# Nanobody recognition of a DUF3293 domain

The target is a DUF3293 domain-containing protein from Gammaproteobacteria: MAYSHDTDTPLAHAFAATIYRITMNPAVDLYVDHPGPATIIEWCRRVADVPGGWIITADNPGASAHSAIDNRSRGAALDAELASAGIPGLATRHIDPAGRWPDEYGQLIATGDTAFVQALAARFGQAAIVSVAPDQCRLVWLD

The starting nanobody, numbered sequentially along its chain, is: DVQLVESGGGLVQPGGSLRLSCAASESISEDFREAWYRQGPGEQRELVAVIDDEGNGDYADSVKGRFTISRDNAKNMVYLLMSNLRPEDTAVYYCNRDYNFPWGQGTQVTVSS

Predicted structure:
Amino acid sequence: MAYSHDTDTPLAHAFAATIYRITMNPAVDLYVDHPGPATIIEWCRRVADVPGGWIITADNPGASAHSAIDNRSRGAALDAELASAGIPGLATRHIDPAGRWPDEYGQLIATGDTAFVQALAARFGQAAIVSVAPDQCRLVWLD
Amino acid sequence: DVQLVESGGGLVQPGGSLRLSCAASESISEDFREAWYRQGPGEQRELVAVIDDEGNGDYADSVKGRFTISRDNAKNMVYLLMSNLRPEDTAVYYCNRDYNFPWGQGTQVTVSS
Repeated sequence: MAYSHDTDTPLAHAFAATIYRITMNPAVDLYVDHPGPATIIEWCRRVADVPGGWIITADNPGASAHSAIDNRSRGAALDAELASAGIPGLATRHIDPAGRWPDEYGQLIATGDTAFVQALAARFGQAAIVSVAPDQCRLVWLD
Repeated sequence: DVQLVESGGGLVQPGGSLRLSCAASESISEDFREAWYRQGPGEQRELVAVIDDEGNGDYADSVKGRFTISRDNAKNMVYLLMSNLRPEDTAVYYCNRDYNFPWGQGTQVTVSS
């Protein structure tokens, strides 16, 4: 169930603090409320001819901790759906620098199909995803 | 590009043990969630073990208590220690990591009396 947006909630603060590491070589770190890194924006244009992308995960639905085996299984299901849709992606690691939340794993994906991405993330029980754009990366709450 | 190469399979009697190895062609990074899968004859590939960036392992119910996943970053290795093997553990075993990683050739484990 998606939580209605409010930038002062503990969950919103956790997202704002999260390091989204994209596994390029070298790795590229991305942050909510900061500009999308140029290398990531260029990648999105190159692989899918879109001006930006999304960070999505299947880990820990309902914003509650789940086992690593269950999260890995959900990740594989998400990856299969993205591959079936022909959507290119790069593996990501989502790091809580305070260490209060376990690392999550997901993908940076290049697509302009906003409705598809939001519906997909909602089916995997995610409270929010991150839109990636040159001017600013934004937290997008799922209703 | 990074390759993961499996080895250490073989023929073993029920109750026996094997240690599978997964050699990475480049440095292992905690940015990836490595896992072991297996595929038995006529079956779909199934996830059996996952290791996180802190070195904690988690397991499918079918192997819990018998299998142990570990990682040695200094040697670029991921391992699967399999104990108390059963005929139903017979499969090709693959190591892999999260998202868009190609499958290797795997290593055959055969448990037979």

Every structure, and every gain, loss or lack of change in binding, is a computed estimate rather than a measurement.

## CDR3 and the Ile69 patch

The first variant is Y99V/N100L, in CDR3. Binder Tyr99 packs against target Asp79, Ala91, Tyr105, Gly106 and Gln107, while Asn100 only grazes Asp79, Gly89 and Gln107. The modelled interaction gets much weaker. Leu100 finds target Leu90, Ala91 and Gln107, but Val99 reaches only Ala76 and Asp79, and is probably too short to replace the ring.

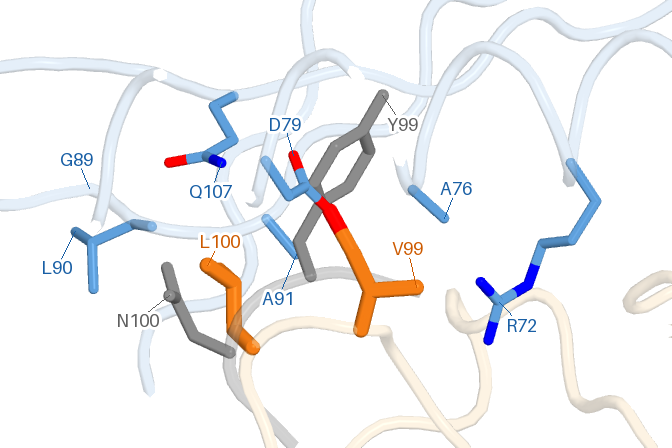
Y99V/N100L with target Asp79, Ala91 and Gln107, showing old side chains in gray, new ones in orange and target residues in blue. The close-ups each come from a single predicted structure, whose polar contacts are dashed; the text goes by what most predictions agree on, which may be fewer bonds.

V50T/D58R alters CDR2. Val50 rests on target Ile69 and Arg72, and Asp58 hydrogen-bonds to the backbone of Ala68 and Ile69. The result is a weaker modelled interaction. Thr50 keeps valine's contacts, whereas Arg58 merely packs on Ala68. The lost backbone bonds are a plausible cause, though the added polarity at 50 may contribute.

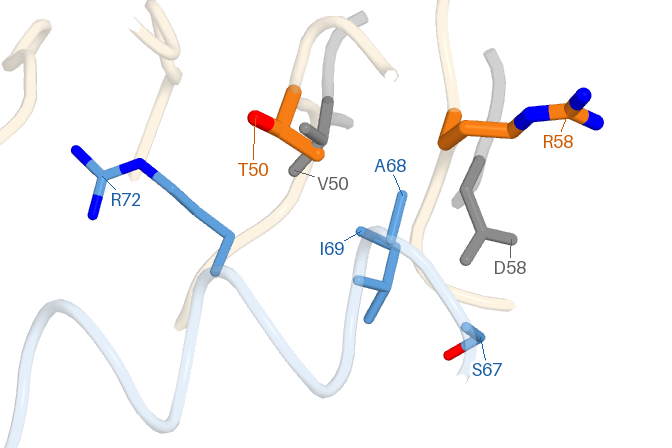
V50T/D58R with target Ala68, Ile69 and Arg72.

## Around target Arg72

R33Q/N100L pairs the leucine at the lightly engaged position 100 with a CDR1 substitution. Arg33 forms a salt bridge with target Asp59 and packs on Tyr105 and the like-charged Arg72. The modelled interaction stays about the same, so the parent sequence is retained. Gln33 keeps only Tyr105, while Leu100 packs on target Leu82, Ala83, Gly89 and Gln107. New packing and relief from repulsion may offset the missing salt bridge.

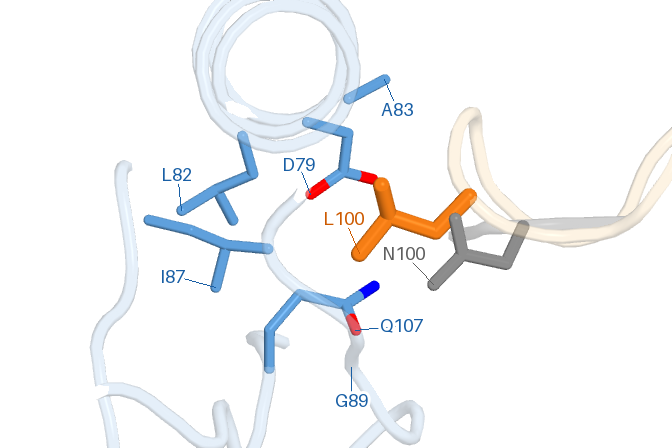
N100L with target Leu82, Ala83, Gly89 and Gln107.

In Y59F/D98H, binder Tyr59 barely reaches target Ile69, and Asp98 forms a salt bridge with Arg72. The modelled interaction weakens. Phe59 remains just as peripheral, and His98 packs on target Tyr105 instead of Arg72. Losing the charge pair is the likelier explanation, although neither substitution is tested alone.

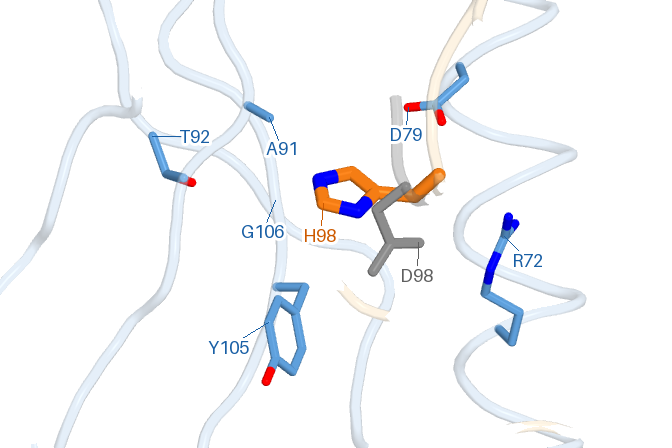
D98H with target Arg72 and Tyr105.

V50N/D53W replaces the valine on target Ile69 and Arg72, along with an aspartate lying against the like-charged target Asp103. This pair weakens the modelled interaction. Asn50 hydrogen-bonds to Arg72 but leaves Ile69, and Trp53 finds no stable partner. Binder Tyr37 also loses its bond to Arg72, so the new polar contact seems poor compensation for what is given up.

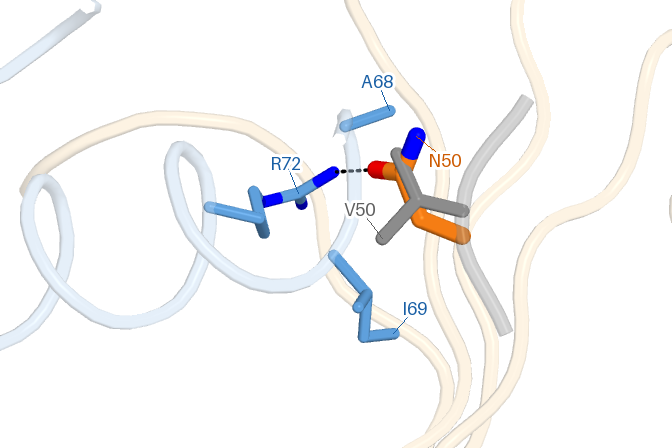
V50N with target Ala68, Ile69 and Arg72.

R33F acts alone on the arginine that pairs with target Asp59 and lies against Arg72 and Tyr105. The modelled interaction gets weaker. The ring preserves the packing but cannot pair with Asp59, and binder Asp98 loses its salt bridge to Arg72. Packing alone apparently does not make up for these charge pairs.

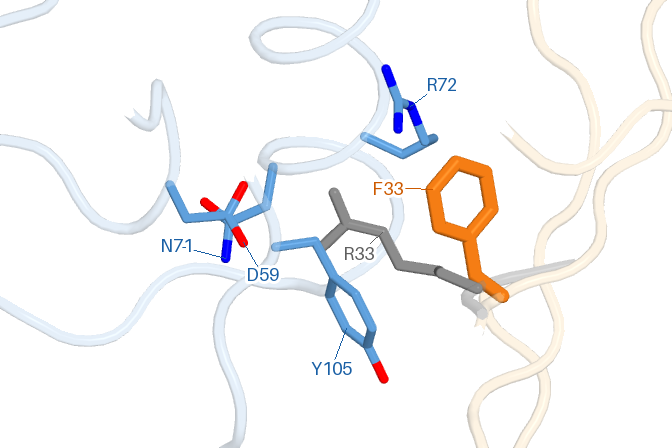
R33F with target Asp59, Arg72 and Tyr105.

## Positions 99 and 100 of CDR3

N100W puts a large ring in place of the asparagine that skims target Asp79, Gly89 and Gln107. A weaker modelled interaction follows. Trp100 makes no lasting contact. Since leucine can pack here, the rigid indole may simply fit poorly.

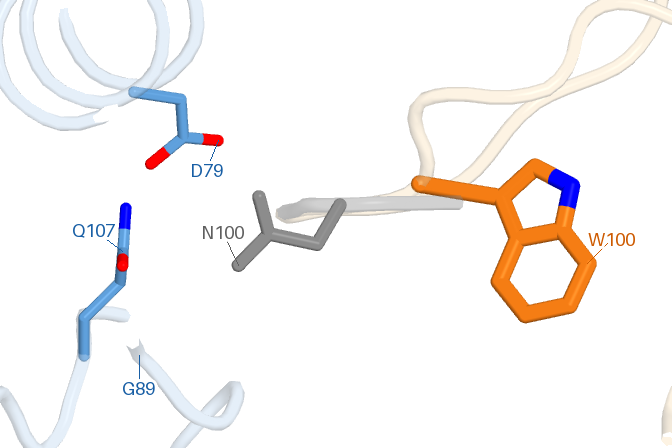
N100W with target Asp79, Gly89 and Gln107.

Y99R exchanges the tyrosine that spans target Asp79, Ala91 and Tyr105 through Gln107. The modelled interaction gets stronger, and this variant becomes the parent sequence. Arg99 packs on target Asp79 and Leu82 and hydrogen-bonds to Gln107 and the Ile87 backbone. Its long, flexible chain probably helps by delivering hydrogen-bond donors to sites tyrosine does not use. Elsewhere, binder Phe32 gains packing on Ala91 and Tyr105, while binder Asp31 loses its salt bridge to Arg21.

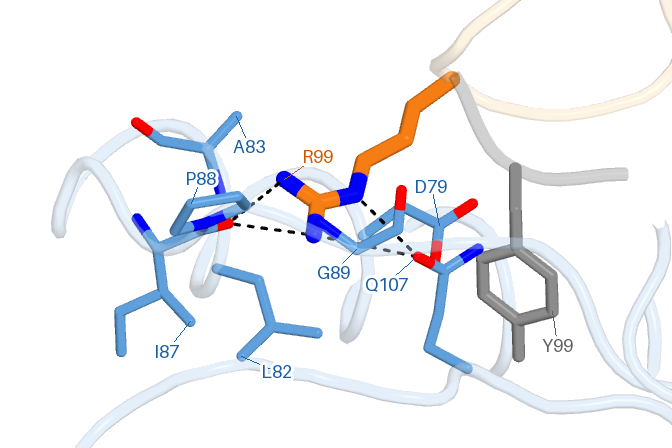
Y99R with target Asp79, Leu82, Ile87 and Gln107.

## CDR1 and CDR2 along Arg72 and Arg93

V50Q/Y59I changes Val50, now packed on target Ala68, Ile69 and Arg72, and Tyr59, still marginal at Ile69. The modelled interaction weakens sharply. Gln50 hydrogen-bonds to Arg72 but abandons Ala68 and Ile69, and Ile59 stays marginal. The nanobody shifts, breaking the bridge from its Arg33 to target Asp59. A longer polar side chain probably suits the nonpolar patch badly, though Ile59 may share responsibility.

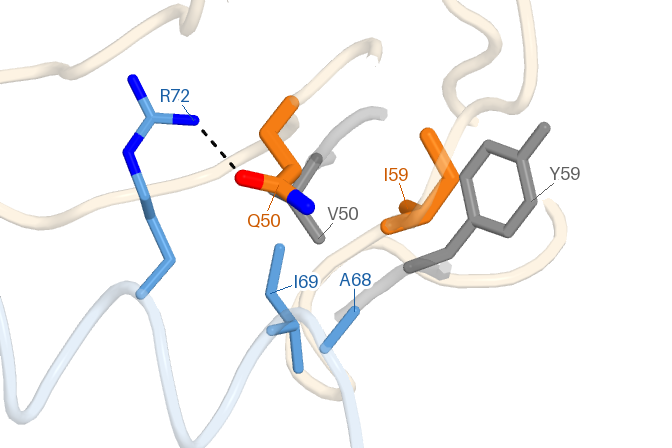
V50Q/Y59I with target Ala68, Ile69 and Arg72.

R33S shortens the side chain that links target Asp59, Arg72 and Tyr105. The modelled interaction is far weaker. Ser33 touches Tyr105 and hydrogen-bonds to Arg72, but the Asp59 salt bridge and the packing on Arg72 are gone. Glutamine gave up these too, but it is longer and came with Leu100, which may explain its milder result.

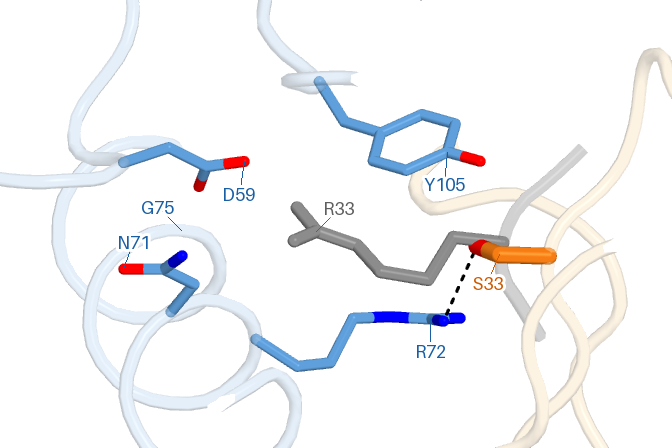
R33S with target Asp59, Arg72 and Tyr105.

D53K reverses a charge. In the current parent sequence, Asp53 forms a salt bridge with target Arg93 and hydrogen-bonds to Tyr105, while remaining near Asp103. The substitution makes the modelled interaction weaker. Lys53 packs on Asp103 but loses the Tyr105 bonds and brings positive charge close to Arg93. With target charges of both signs nearby, reversal seems to trade one repulsion for another.

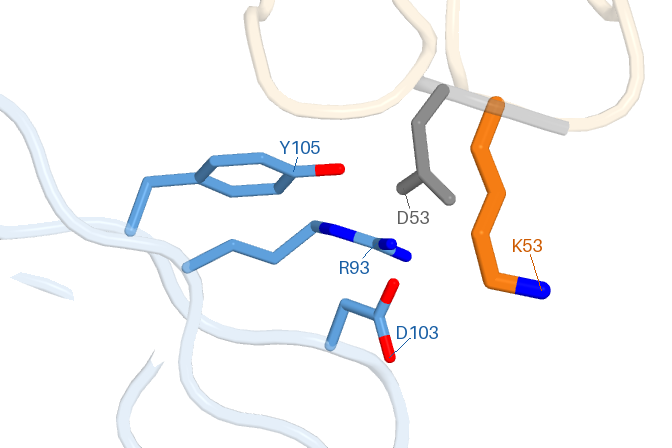
D53K with target Arg93, Asp103 and Tyr105.

D53S/N96K replaces that same aspartate between target Arg93 and Asp103, together with CDR3 Asn96, which hydrogen-bonds to target Arg72. The modelled interaction strengthens, and both substitutions enter the parent sequence. Ser53 hydrogen-bonds to Arg93, Asp103 and Tyr105, and Lys96 bonds to Arg72 through its backbone. Binder Asp31 regains its bridge to Arg21, while Phe32 loses its packing. A hydroxyl, able to donate and accept hydrogen bonds, plausibly suits the mixed charges, but its contribution cannot be separated from that of Lys96.

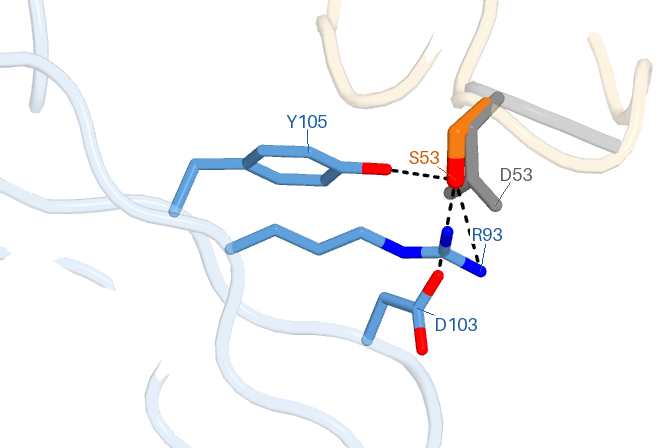
D53S with target Arg93, Asp103 and Tyr105.

A35F/Y59W enlarges Ala35, which packs on target Arg72, and Tyr59, which brushes Ile69. The modelled interaction becomes much weaker. Phe35 still touches Arg72 and Trp59 adds little, but the binder moves, losing Val50's packing on Arg72 and Arg33's bridge to target Asp59. Crowding around Arg72 is a reasonable suspect, although either ring could be involved.

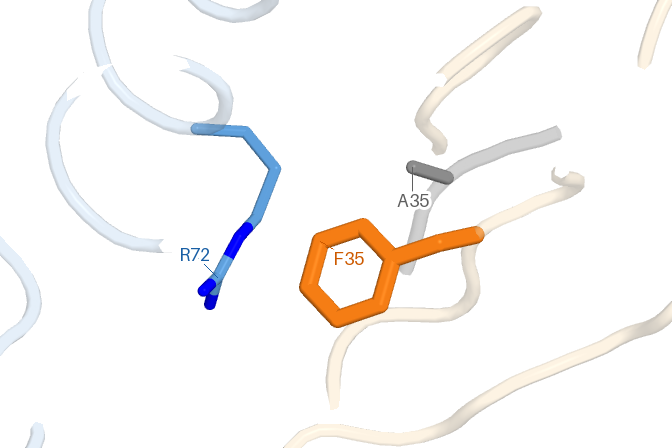
A35F with target Arg72.

## Contacts across the CDR loops

R99Y restores tyrosine in place of the arginine bonded to target Asp79, Ile87 and Gln107. With it, the modelled interaction gets weaker. Tyr99 packs broadly, including on target Gly75, Ala91 and Tyr105, but makes none of those hydrogen bonds. This supports the inference that polar contacts count for more here than broad packing.

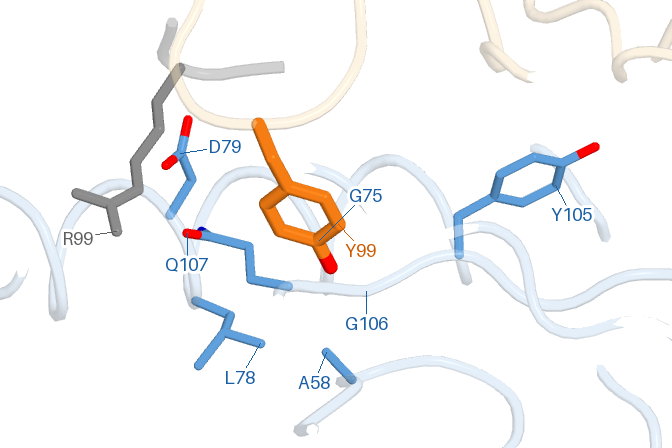
R99Y with target Gly75, Asp79, Tyr105 and Gln107.

V50R substitutes only the valine seated on target Ala68, Ile69 and Arg72. The modelled interaction is much weaker. No reliable binding arrangement emerges, so new contacts cannot be assigned. A long cation would be expected to crowd this patch and repel Arg72.

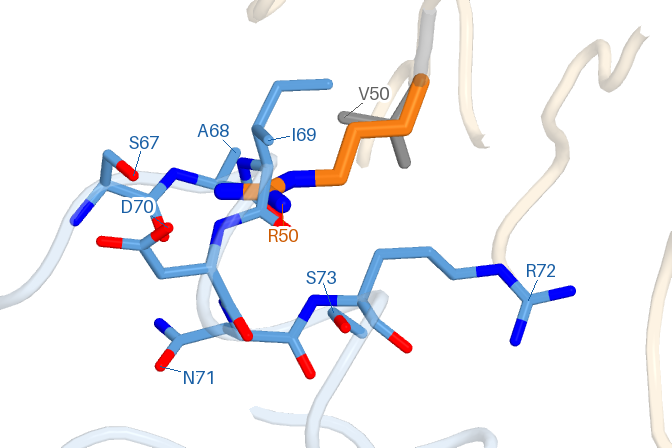
V50R laid onto the parent sequence's pose, with target Ala68, Ile69 and Arg72.

F32W enlarges a CDR1 ring that now only skirts target Tyr105. The modelled interaction is essentially unchanged, and the parent sequence stands. Trp32 packs on target Ala91, Thr92, Tyr105 and Gly106, while binder Arg99 loses its backbone bond to Asp79. The contacts do not clearly explain why the extra packing brings no benefit.

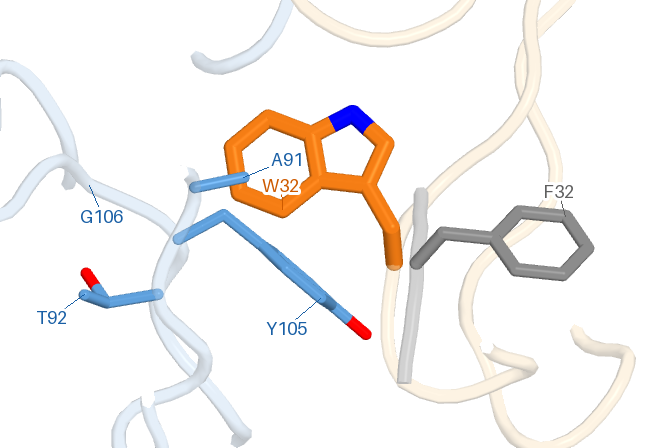
F32W with target Ala91, Thr92, Tyr105 and Gly106.

D31V/R33F removes the charges of Asp31, paired with target Arg21 and Arg93, and Arg33, paired with target Asp59. The modelled interaction weakens greatly. Val31 has no steady partner, Phe33 retains only packing on Arg72 and Tyr105, and binder Glu54 loses its bridge to Arg93. The drop exceeds that for R33F alone, suggesting that Asp31 matters too, although the parent sequences differ.

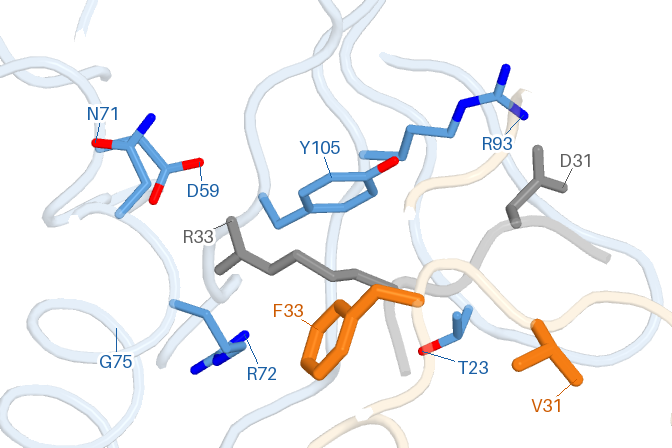
D31V/R33F with target Asp59, Arg72, Arg93 and Tyr105.

## What the target wants from a binder

The best design carries D53S/N96K/Y99R. Its modelled interaction is much stronger than that of the starting nanobody, and its interface is predicted with confidence.

Its sequence is: DVQLVESGGGLVQPGGSLRLSCAASESISEDFREAWYRQGPGEQRELVAVIDSEGNGDYADSVKGRFTISRDNAKNMVYLLMSNLRPEDTAVYYCKRDRNFPWGQGTQVTVSS

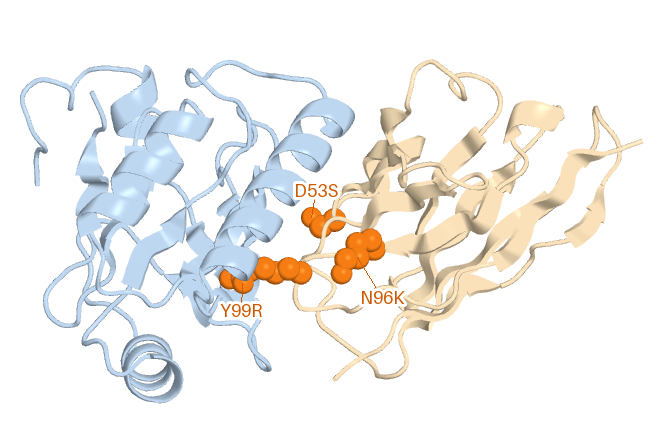
The final complex, with the target in pale blue, the binder in pale orange and side chains that differ from the start as orange spheres.

The predictions favor a binder that surrounds target Arg72 with compact side chains at 35 and 50, packing from framework Leu47, and backbone hydrogen bonds from 96 and 97. Val50 also covers the nonpolar Ala68 and Ile69, whose backbone is held by binder Asp58.

They also favor matched charges in CDR1: Asp31 for target Arg21 and Arg93, and Arg33 for target Asp59. Between target Arg93 and Asp103, a small neutral hydrogen-bonding residue appears to suit position 53, though serine was tested only with Lys96. The clearest gain from a single substitution is arginine at 99, which reaches target Asp79, Leu82, Ile87 and Gln107.

The predictions argue against polar or long side chains at 50, lysine at 53, serine or phenylalanine at 33, and tryptophan at 100. Paired substitutions also cast doubt on bulk at 35, valine at 99 and removal of the aspartates at 31, 58 or 98. Extra aromatic packing, as at 32, brings no predicted gain by itself.